The surface of the DUF6873 domain-containing protein covered by the binder comprised several strands, neighbouring loops and a short stretch of helix, and it mixed charged and hydrophobic side chains. The binder was a 125-residue nanobody. All structures were computed, and each reported effect rests on a prediction of the interface rather than a measurement.

Target sequence: MLIISNKSKKEFRDFLDDKKFEYIETIDNPNLDIRIADHPDLSIFILDEENVVIDKAVVDYYKEKISGVNFINGENVEAKYPRDSIYNIYMGSDYFIHNDQTEKNILQFMNKNIYKHYFTRQGYSRCSVVPMGDKILTSDYGIYKTLKDKIEVVLLSEENIPLDGFDNGFLGGTCGFFENTLIFNGNIEKLNSYETIKMEAKKSGIKLLYPNNCDLFDTGSLIFVK

Starting binder sequence: QVQLVESGGGSVQAGGSLRLSCVASGDTSIIRTVGWFRQAPGKEREGVAALNVRSGSTYYADSVKGRFTVSLDNAKNTVYLQMNSLKPEDTALYYCAAKRRPPGRTSYDYPYKYWGQGTQVTVSA

The predicted pose of the binder on its target:
Amino acid sequence: MLIISNKSKKEFRDFLDDKKFEYIETIDNPNLDIRIADHPDLSIFILDEENVVIDKAVVDYYKEKISGVNFINGENVEAKYPRDSIYNIYMGSDYFIHNDQTEKNILQFMNKNIYKHYFTRQGYSRCSVVPMGDKILTSDYGIYKTLKDKIEVVLLSEENIPLDGFDNGFLGGTCGFFENTLIFNGNIEKLNSYETIKMEAKKSGIKLLYPNNCDLFDTGSLIFVK
Amino acid sequence: QVQLVESGGGSVQAGGSLRLSCVASGDTSIIRTVGWFRQAPGKEREGVAALNVRSGSTYYADSVKGRFTVSLDNAKNTVYLQMNSLKPEDTALYYCAAKRRPPGRTSYDYPYKYWGQGTQVTVSA
């Protein structure tokens, strides 16, 4: 099941329906800036197949719509950076990427289960990353520099990604990864990094899915739960 | 199925050393990571060290970094925890645990699902 922003375009919802994806739309988190209150990667973090951490301000909405997982009532976000980014964490194999503002239940989980913390100043770590199986793609040089000698990471060109009310959104905020499939919420073929993304997906045996009839938009990632 | 058996626990004076062993059996080809955990009386279980058996990468809790070393003997399907400069605070029941490689590639990690029975470490002042 996918969790997508309630601001997802009709063309993307139609694409998901055509591909037979099951999805739910976010509820706005009242503690976030209204321009990004819909972003799932600012309120929700998936710990594993069975456990999710969700801001307690909105967790009851998701409890009604998602079954087969345990819900942990997470800390409330705050509207100003960096406290709006406490859920925006990239988790890989035995490591996570974030600044020093990780939500307390998530941090406790990471510490108790011996996850290596790769510190970056970038609080929006999840949406700064395009997940690609065991590797990651990013245009964030701080993330690239930190990870290049630890895991497989590919540096991407800068992109212009729409996000209403901001100068630019994040490419990682347009996509999600599940079961060897990387899904984008719009057409990627005009990206500066399109050929790199295409090549890395082919090398890794990863399927690219995206609609060709709408532009990319930063909607706070596509989150797969169970 | 994966089975894990710990050994090598015991009593030692502060400043001493112990080496714990975790022998894996069954379908060991699916194991990606072996972790060492400990639980002291009245405390929650906590992670101590981990080894990714495919990449060789190692990870340590801050409380043991520089004192503990995790290593692998592939021929024996055995992961070791070398514990040096032991402190009374290291007294706990020590468990090894394993993660499997996820059946598909996902953006989140697979949990520690396979657990040993534990081996006691006691460090006297």
């Amino acid at each position: 099941m996918l969790i997508i922003s309630n601001k997802s375009k009709k063309e993307f919802r139609d694409f998901l329906d055509d591909k037979k994806f099951e999805y739910i739309e976010t509820i706005d988190n009242p503690n976030l800036d209204i321009r990004i209150a819909d972003h799932p990667d600012l309120s929700i973090f998936i710990l594993d197949e069975e456990n999710v951490v969700i801001d307690k301000a909105v967790v009851d909405y998701y409890k009604e719509k998602i079954s087969g997982v345990n819900f942990i009532n997470g800390e409330n976000v705050e509207a100003k950076y960096p406290r709006d980014s406490i859920y925006n964490i990239y988790m890989g194999s035995d490591y996570f990427i974030h600044n020093d503002q990780t939500e307390k239940n998530i941090l406790q989980f990471m510490n108790k289960n011996i996850y290596k913390h790769y510190f970056t100043r970038q609080g929006y770590s999840r949406c700064s990353v395009v997940p690609m199986g065991d590797k990651i793609l990013t245009s964030d040089y701080g993330i690239y520099k930190t990870l290049k000698d630890k895991i497989e990471v590919v540096l991407l060109s800068e992109e212009n990604i729409p996000l209403d009310g901001f100068d630019n959104g994040f490419l990682g905020g347009t996509c999600g990864f599940f079961e060897n499939t990387l899904i984008f919420n719009g057409n990627i073929e005009k990206l500066n990094s399109y050929e790199t993304i295409k090549m890395e997906a082919k090398k890794s045996g990863i399927k690219l899915l995206y609609p060709n009839n709408c532009d990319l938009f930063d909607t706070g990632s596509l989150i797969f739960v169970k | 199925q994966v089975q894990l058996v710990e050994s090598g626990g015991g009593s030692v004076q502060a400043g001493g050393s112990l080496r714990l062993s975790c022998v894996a059996s069954g379908d060991t080809s699916i194991i990606r990571t072996v972790g060492w955990f400990r639980q002291a009386p009245g405390k929650e279980r906590e992670g101590v060290a981990a080894l990714n058996v495919r990449s060789g990468s190692t990870y340590y809790a801050d409380s043991v970094k520089g004192r503990f070393t995790v290593s692998l003997d592939n021929a024996k399907n055995t992961v070791y925890l070398q514990m040096n400069s032991l402190k009374p605070e290291d007294t706990a029941l020590y468990y090894c645990a394993a993660k499997r490689r996820p059946p598909g590639r996902t953006s989140y990690d697979y949990p520690y699902k396979y657990w040993g029975q534990g081996t006691q470490v006691t460090v006297s002042a």

Residues are numbered sequentially along each chain, not by an antibody scheme. In the starting model, binder CDR1 lay against target S93 and D94, CDR2 against D94, I114 and K116, and the framework against K112 and I114. CDR3 reached from target D94 and Y115 to the regions around I46 and F177. Each variant was made from, and compared with, the best design so far, termed the baseline.

## Variant 1: Y112L

In silico, Y112L sharply lowered affinity for the target. Binder Y112, in CDR3, had only grazed target N113, yet the leucine variant could not be placed with confidence. That marginal contact did not explain so large a loss, and tyrosine was retained.

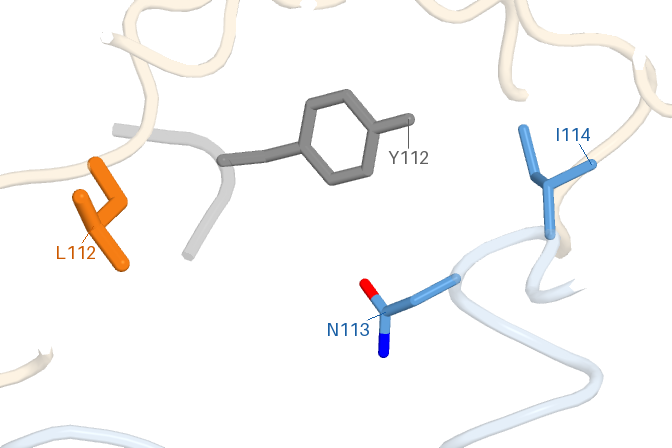
Y112L laid onto the earlier design's pose, with the old side chain gray, the new one orange, and target N113 and I114 blue. These views use one predicted model apiece and draw its polar contacts as dashes; only those that persist from model to model count as bonds in the text.

## Variant 2: T33S

The T33S complex was predicted to be much weaker than the baseline. In CDR1, T33 had hydrogen-bonded to target D94 and packed against it, whereas the variant yielded no reliable binding geometry. Serine keeps the hydroxyl but lacks the methyl group, which may have supplied packing or oriented the hydrogen bond. The mutation was dropped.

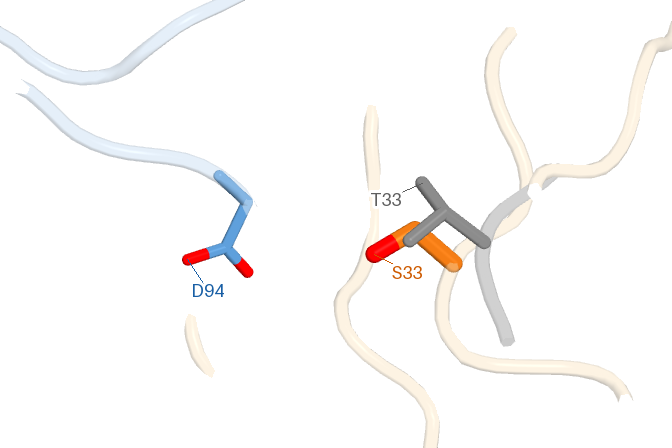
T33S beside target D94.

## Variant 3: D109E

Modelled engagement of the target waned steeply with D109E. Binder D109, in CDR3, had rested against target M91 and Y115 and hydrogen-bonded to Y115 and the D94 backbone, despite the nearby negative charge of D94. The variant's placement was uncertain. Because glutamate preserves the charge, its extra methylene probably disturbed a close fit, and aspartate stayed.

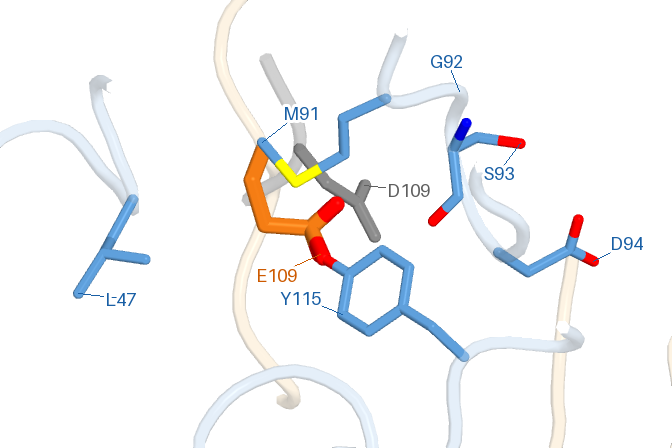
D109E among target residues including M91, D94 and Y115.

## Variant 4: Y112F

Y112F left the binder's predicted hold far looser than the baseline and was discarded. The tyrosine's light touch on target N113 gave way to a complex with no dependable arrangement. An aromatic ring alone was thus insufficient. Leucine and phenylalanine both lack the hydroxyl, suggesting a role for a polar group that the contacts did not reveal.

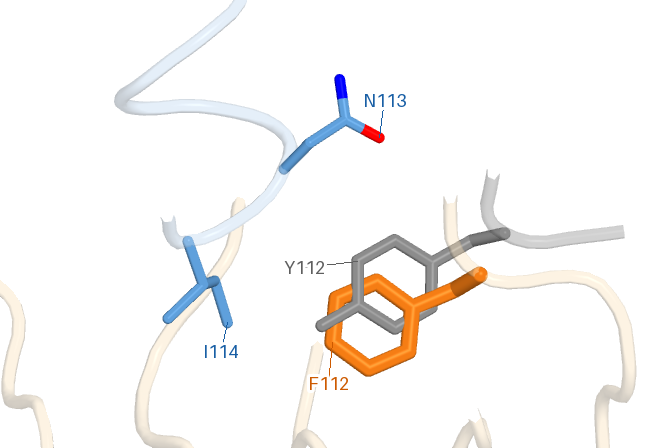
Y112F near target N113 and I114.

## Variant 5: R105Q

The R105Q variant gained predicted affinity and became the baseline. This CDR3 arginine had packed against target G133 and F177, paired its backbone with E179 and N180, and made further hydrogen bonds to N180 and the S204 backbone. Glutamine kept that packing and the E179 backbone bond, and lay against N180 while giving up the other bonds. A shorter, neutral side chain may have fitted the site more easily, although the contacts alone did not account for the gain.

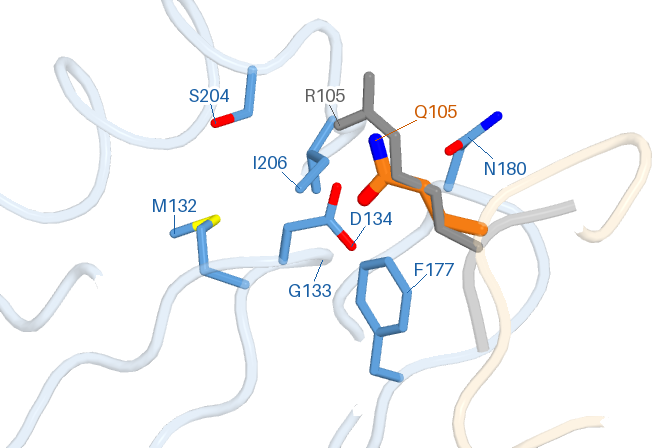
R105Q with surrounding target residues, including G133, F177, N180 and S204.

## Variant 6: T106N

The computed outcome of T106N was a large loss of engagement. T106, in CDR3, had only brushed target F177 and E179, but the variant had no well-defined position on the target. The branched threonine may have favored an extended backbone, helping neighbouring binder Q105 pair with target E179. Threonine was kept.

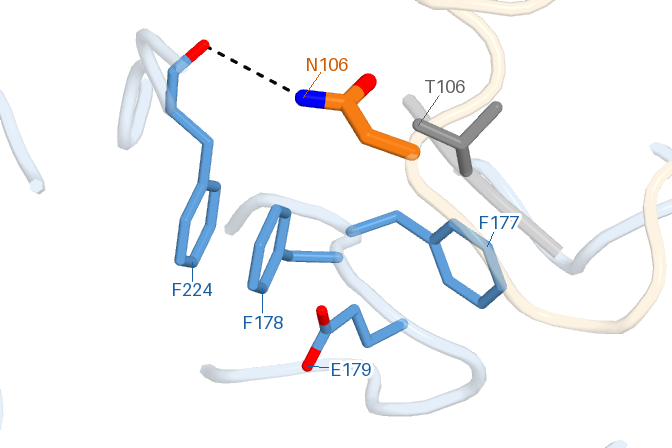
T106N alongside target F177, F178, E179 and F224.

## Variant 7: G104R

In silico, G104R raised affinity for the target. The CDR3 glycine had scarcely reached target N180, whereas arginine lay against target E179 and formed a salt bridge with it. Pairing with this acidic loop residue plausibly outweighed the accompanying loss of packing between binder Q105 and target N180. G104R joined R105Q in the baseline.

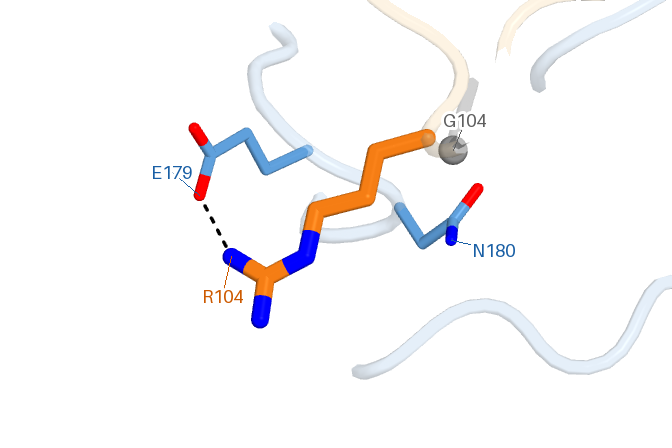
G104R next to target E179 and N180.

## Variant 8: S107I

The S107I variant was predicted to bind far less tightly than the baseline and was set aside. In this baseline, CDR3 residue S107 made only glancing contact with target M91, F177 and F224. No trustworthy arrangement emerged with isoleucine. Despite the hydrophobic neighbours, there may have been too little room for a branched side chain, or the loop may have depended on the serine hydroxyl.

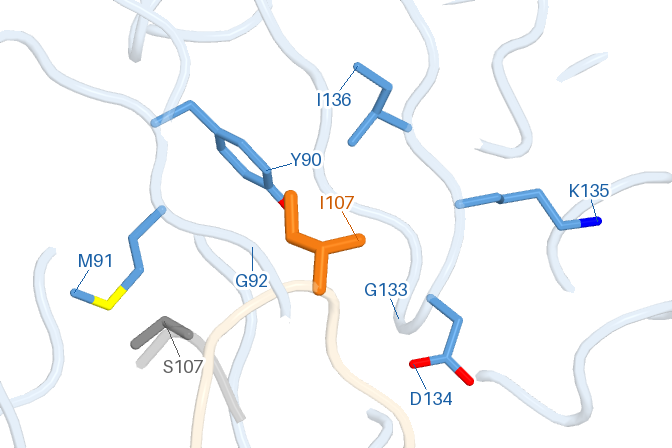
S107I laid onto the earlier design's pose, with target residues including Y90, M91, G133 and D134.

## Variant 9: Y112W

Predicted engagement waned with Y112W, so the baseline stood. Tyrosine had lightly touched target D94 and N113, and tryptophan formed a hydrogen bond to the N113 backbone. Unlike leucine and phenylalanine, tryptophan has a hydrogen-bond donor, which might explain the milder loss, although the baseline had also changed. The contacts did not show why it fell short of tyrosine.

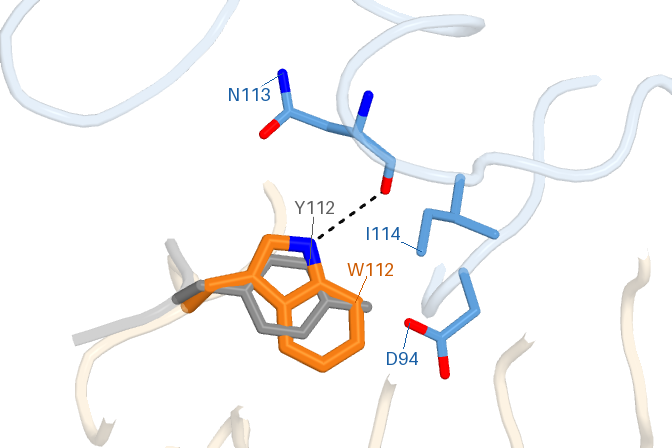
Y112W with target D94, N113 and I114.

## Variant 10: Q105M

Q105M left the modelled hold about as it was and was not adopted. In this baseline, glutamine hydrogen-bonded to target D134, and methionine packed against that residue instead. Both contacted target G133 and F177 and used their backbones to bond with E179 and N180. These shared interactions appeared to matter more than the glutamine amide.

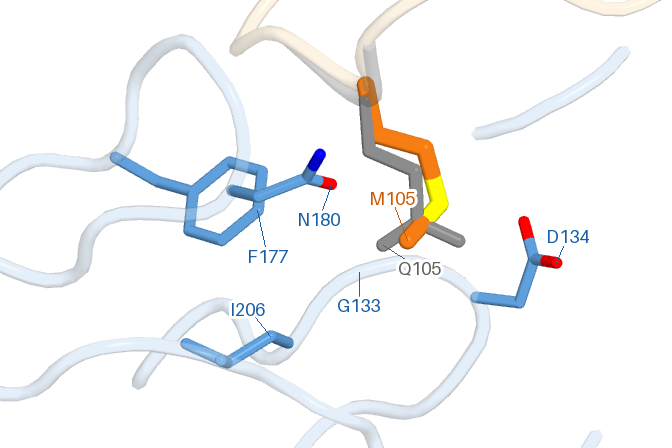
Q105M among target G133, D134, F177, N180 and I206.

## Variant 11: R32T

The R32T variant lost much of its predicted affinity and was not carried forward. In CDR1, R32 had packed against and hydrogen-bonded to target S93 while forming a salt bridge with D94. With threonine, the binding geometry became uncertain. A short, neutral side chain presumably supplied neither the reach nor the charge suited to this acidic site.

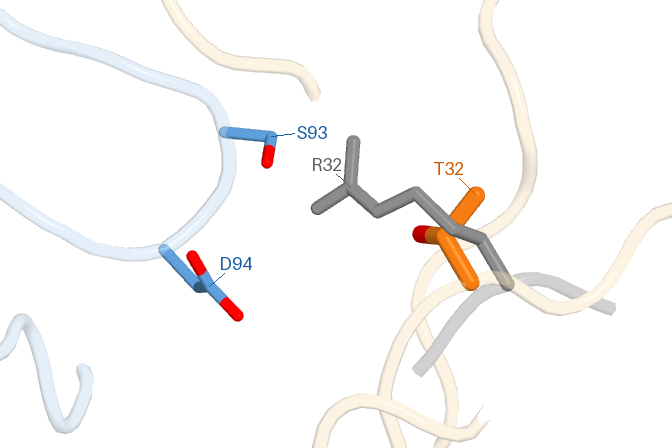
R32T beside target S93 and D94.

## Variant 12: Y59M

The computed outcome of Y59M was improved engagement, and the mutation entered the baseline. At this CDR2 position, tyrosine and methionine both rested against target D94 and K116. Elsewhere, binder K65 no longer lay close to the similarly charged target K116. Reduced repulsion or a better fit of the flexible methionine could have contributed, but the variant did not distinguish between them.

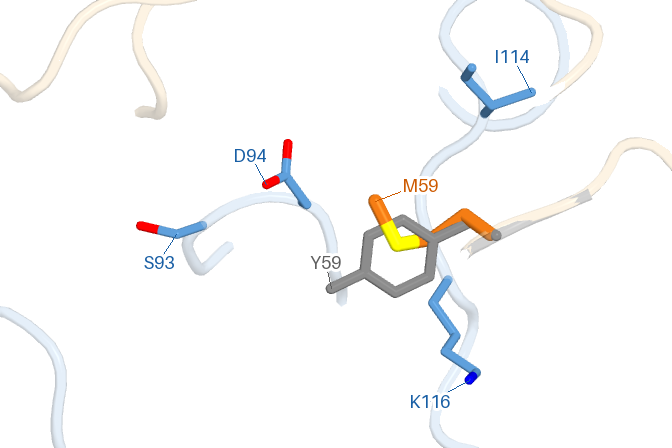
Y59M with target S93, D94, I114 and K116.

## Variant 13: S57I

In silico, S57I did not appreciably alter affinity. S57, in CDR2, had no persistent target contact, and isoleucine only skimmed target Y118 and K150. The position seemed too peripheral for the added hydrophobic bulk to matter, and serine remained.

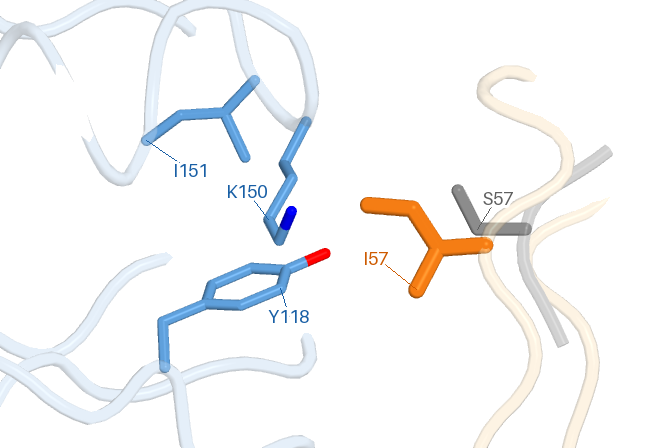
S57I near target Y118, K150 and I151.

## Variant 14: Y112W with M59 present

The Y112W complex was predicted to be about as tight as the baseline, which now included Y59M. Tyrosine had grazed target N113 and I114, while tryptophan packed against I114. That hydrophobic contact may have offset a cost of the larger ring, and the contrast with variant 9 suggested that the effect depended on the rest of the binder. Tyrosine was again retained.

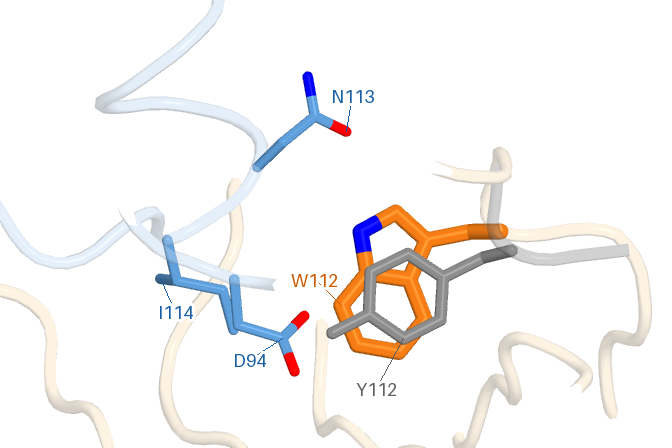
Y112W beside target D94, N113 and I114.

## Final design and preferences of the target

The best design was Y59M/G104R/R105Q. Its modelled interface was confident, and its predicted binding was far better than that of the starting nanobody.

Final binder sequence: QVQLVESGGGSVQAGGSLRLSCVASGDTSIIRTVGWFRQAPGKEREGVAALNVRSGSTMYADSVKGRFTVSLDNAKNTVYLQMNSLKPEDTALYYCAAKRRPPRQTSYDYPYKYWGQGTQVTVSA

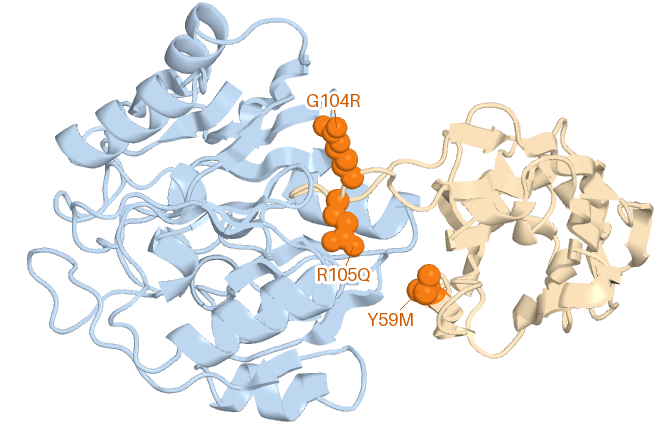
The whole final complex, with the target pale blue, the binder pale orange and the Y59M/G104R/R105Q side chains as orange spheres.

The predictions favored a binder that gripped two target loops. Around target D94, binder R32 and K99 supplied positive charge, T33 a hydroxyl with adjacent packing, and D109 a short side chain that also bonded to target Y115. Nearby, methionine was preferred to tyrosine at binder position 59. Around target E179, the favored arrangement was arginine at binder position 104 for a salt bridge, followed by a neutral, flexible glutamine or methionine at 105 whose backbone paired with the target's.

Other contacts in the final model were not tested by mutation. Binder E44 and G47 held target K112, binder Y108 lay against target I46, D48 and E49, and binder K113 formed a salt bridge with target E49.

The predictions disfavored replacing binder R32 with threonine, and even the conservative T33S and D109E. They also penalized asparagine at 106, isoleucine at 107, and leucine or phenylalanine at 112, where tryptophan at best matched tyrosine. Threonine, serine and tyrosine, respectively, remained the favored choices at these CDR3 positions, even where their contact with the target was light.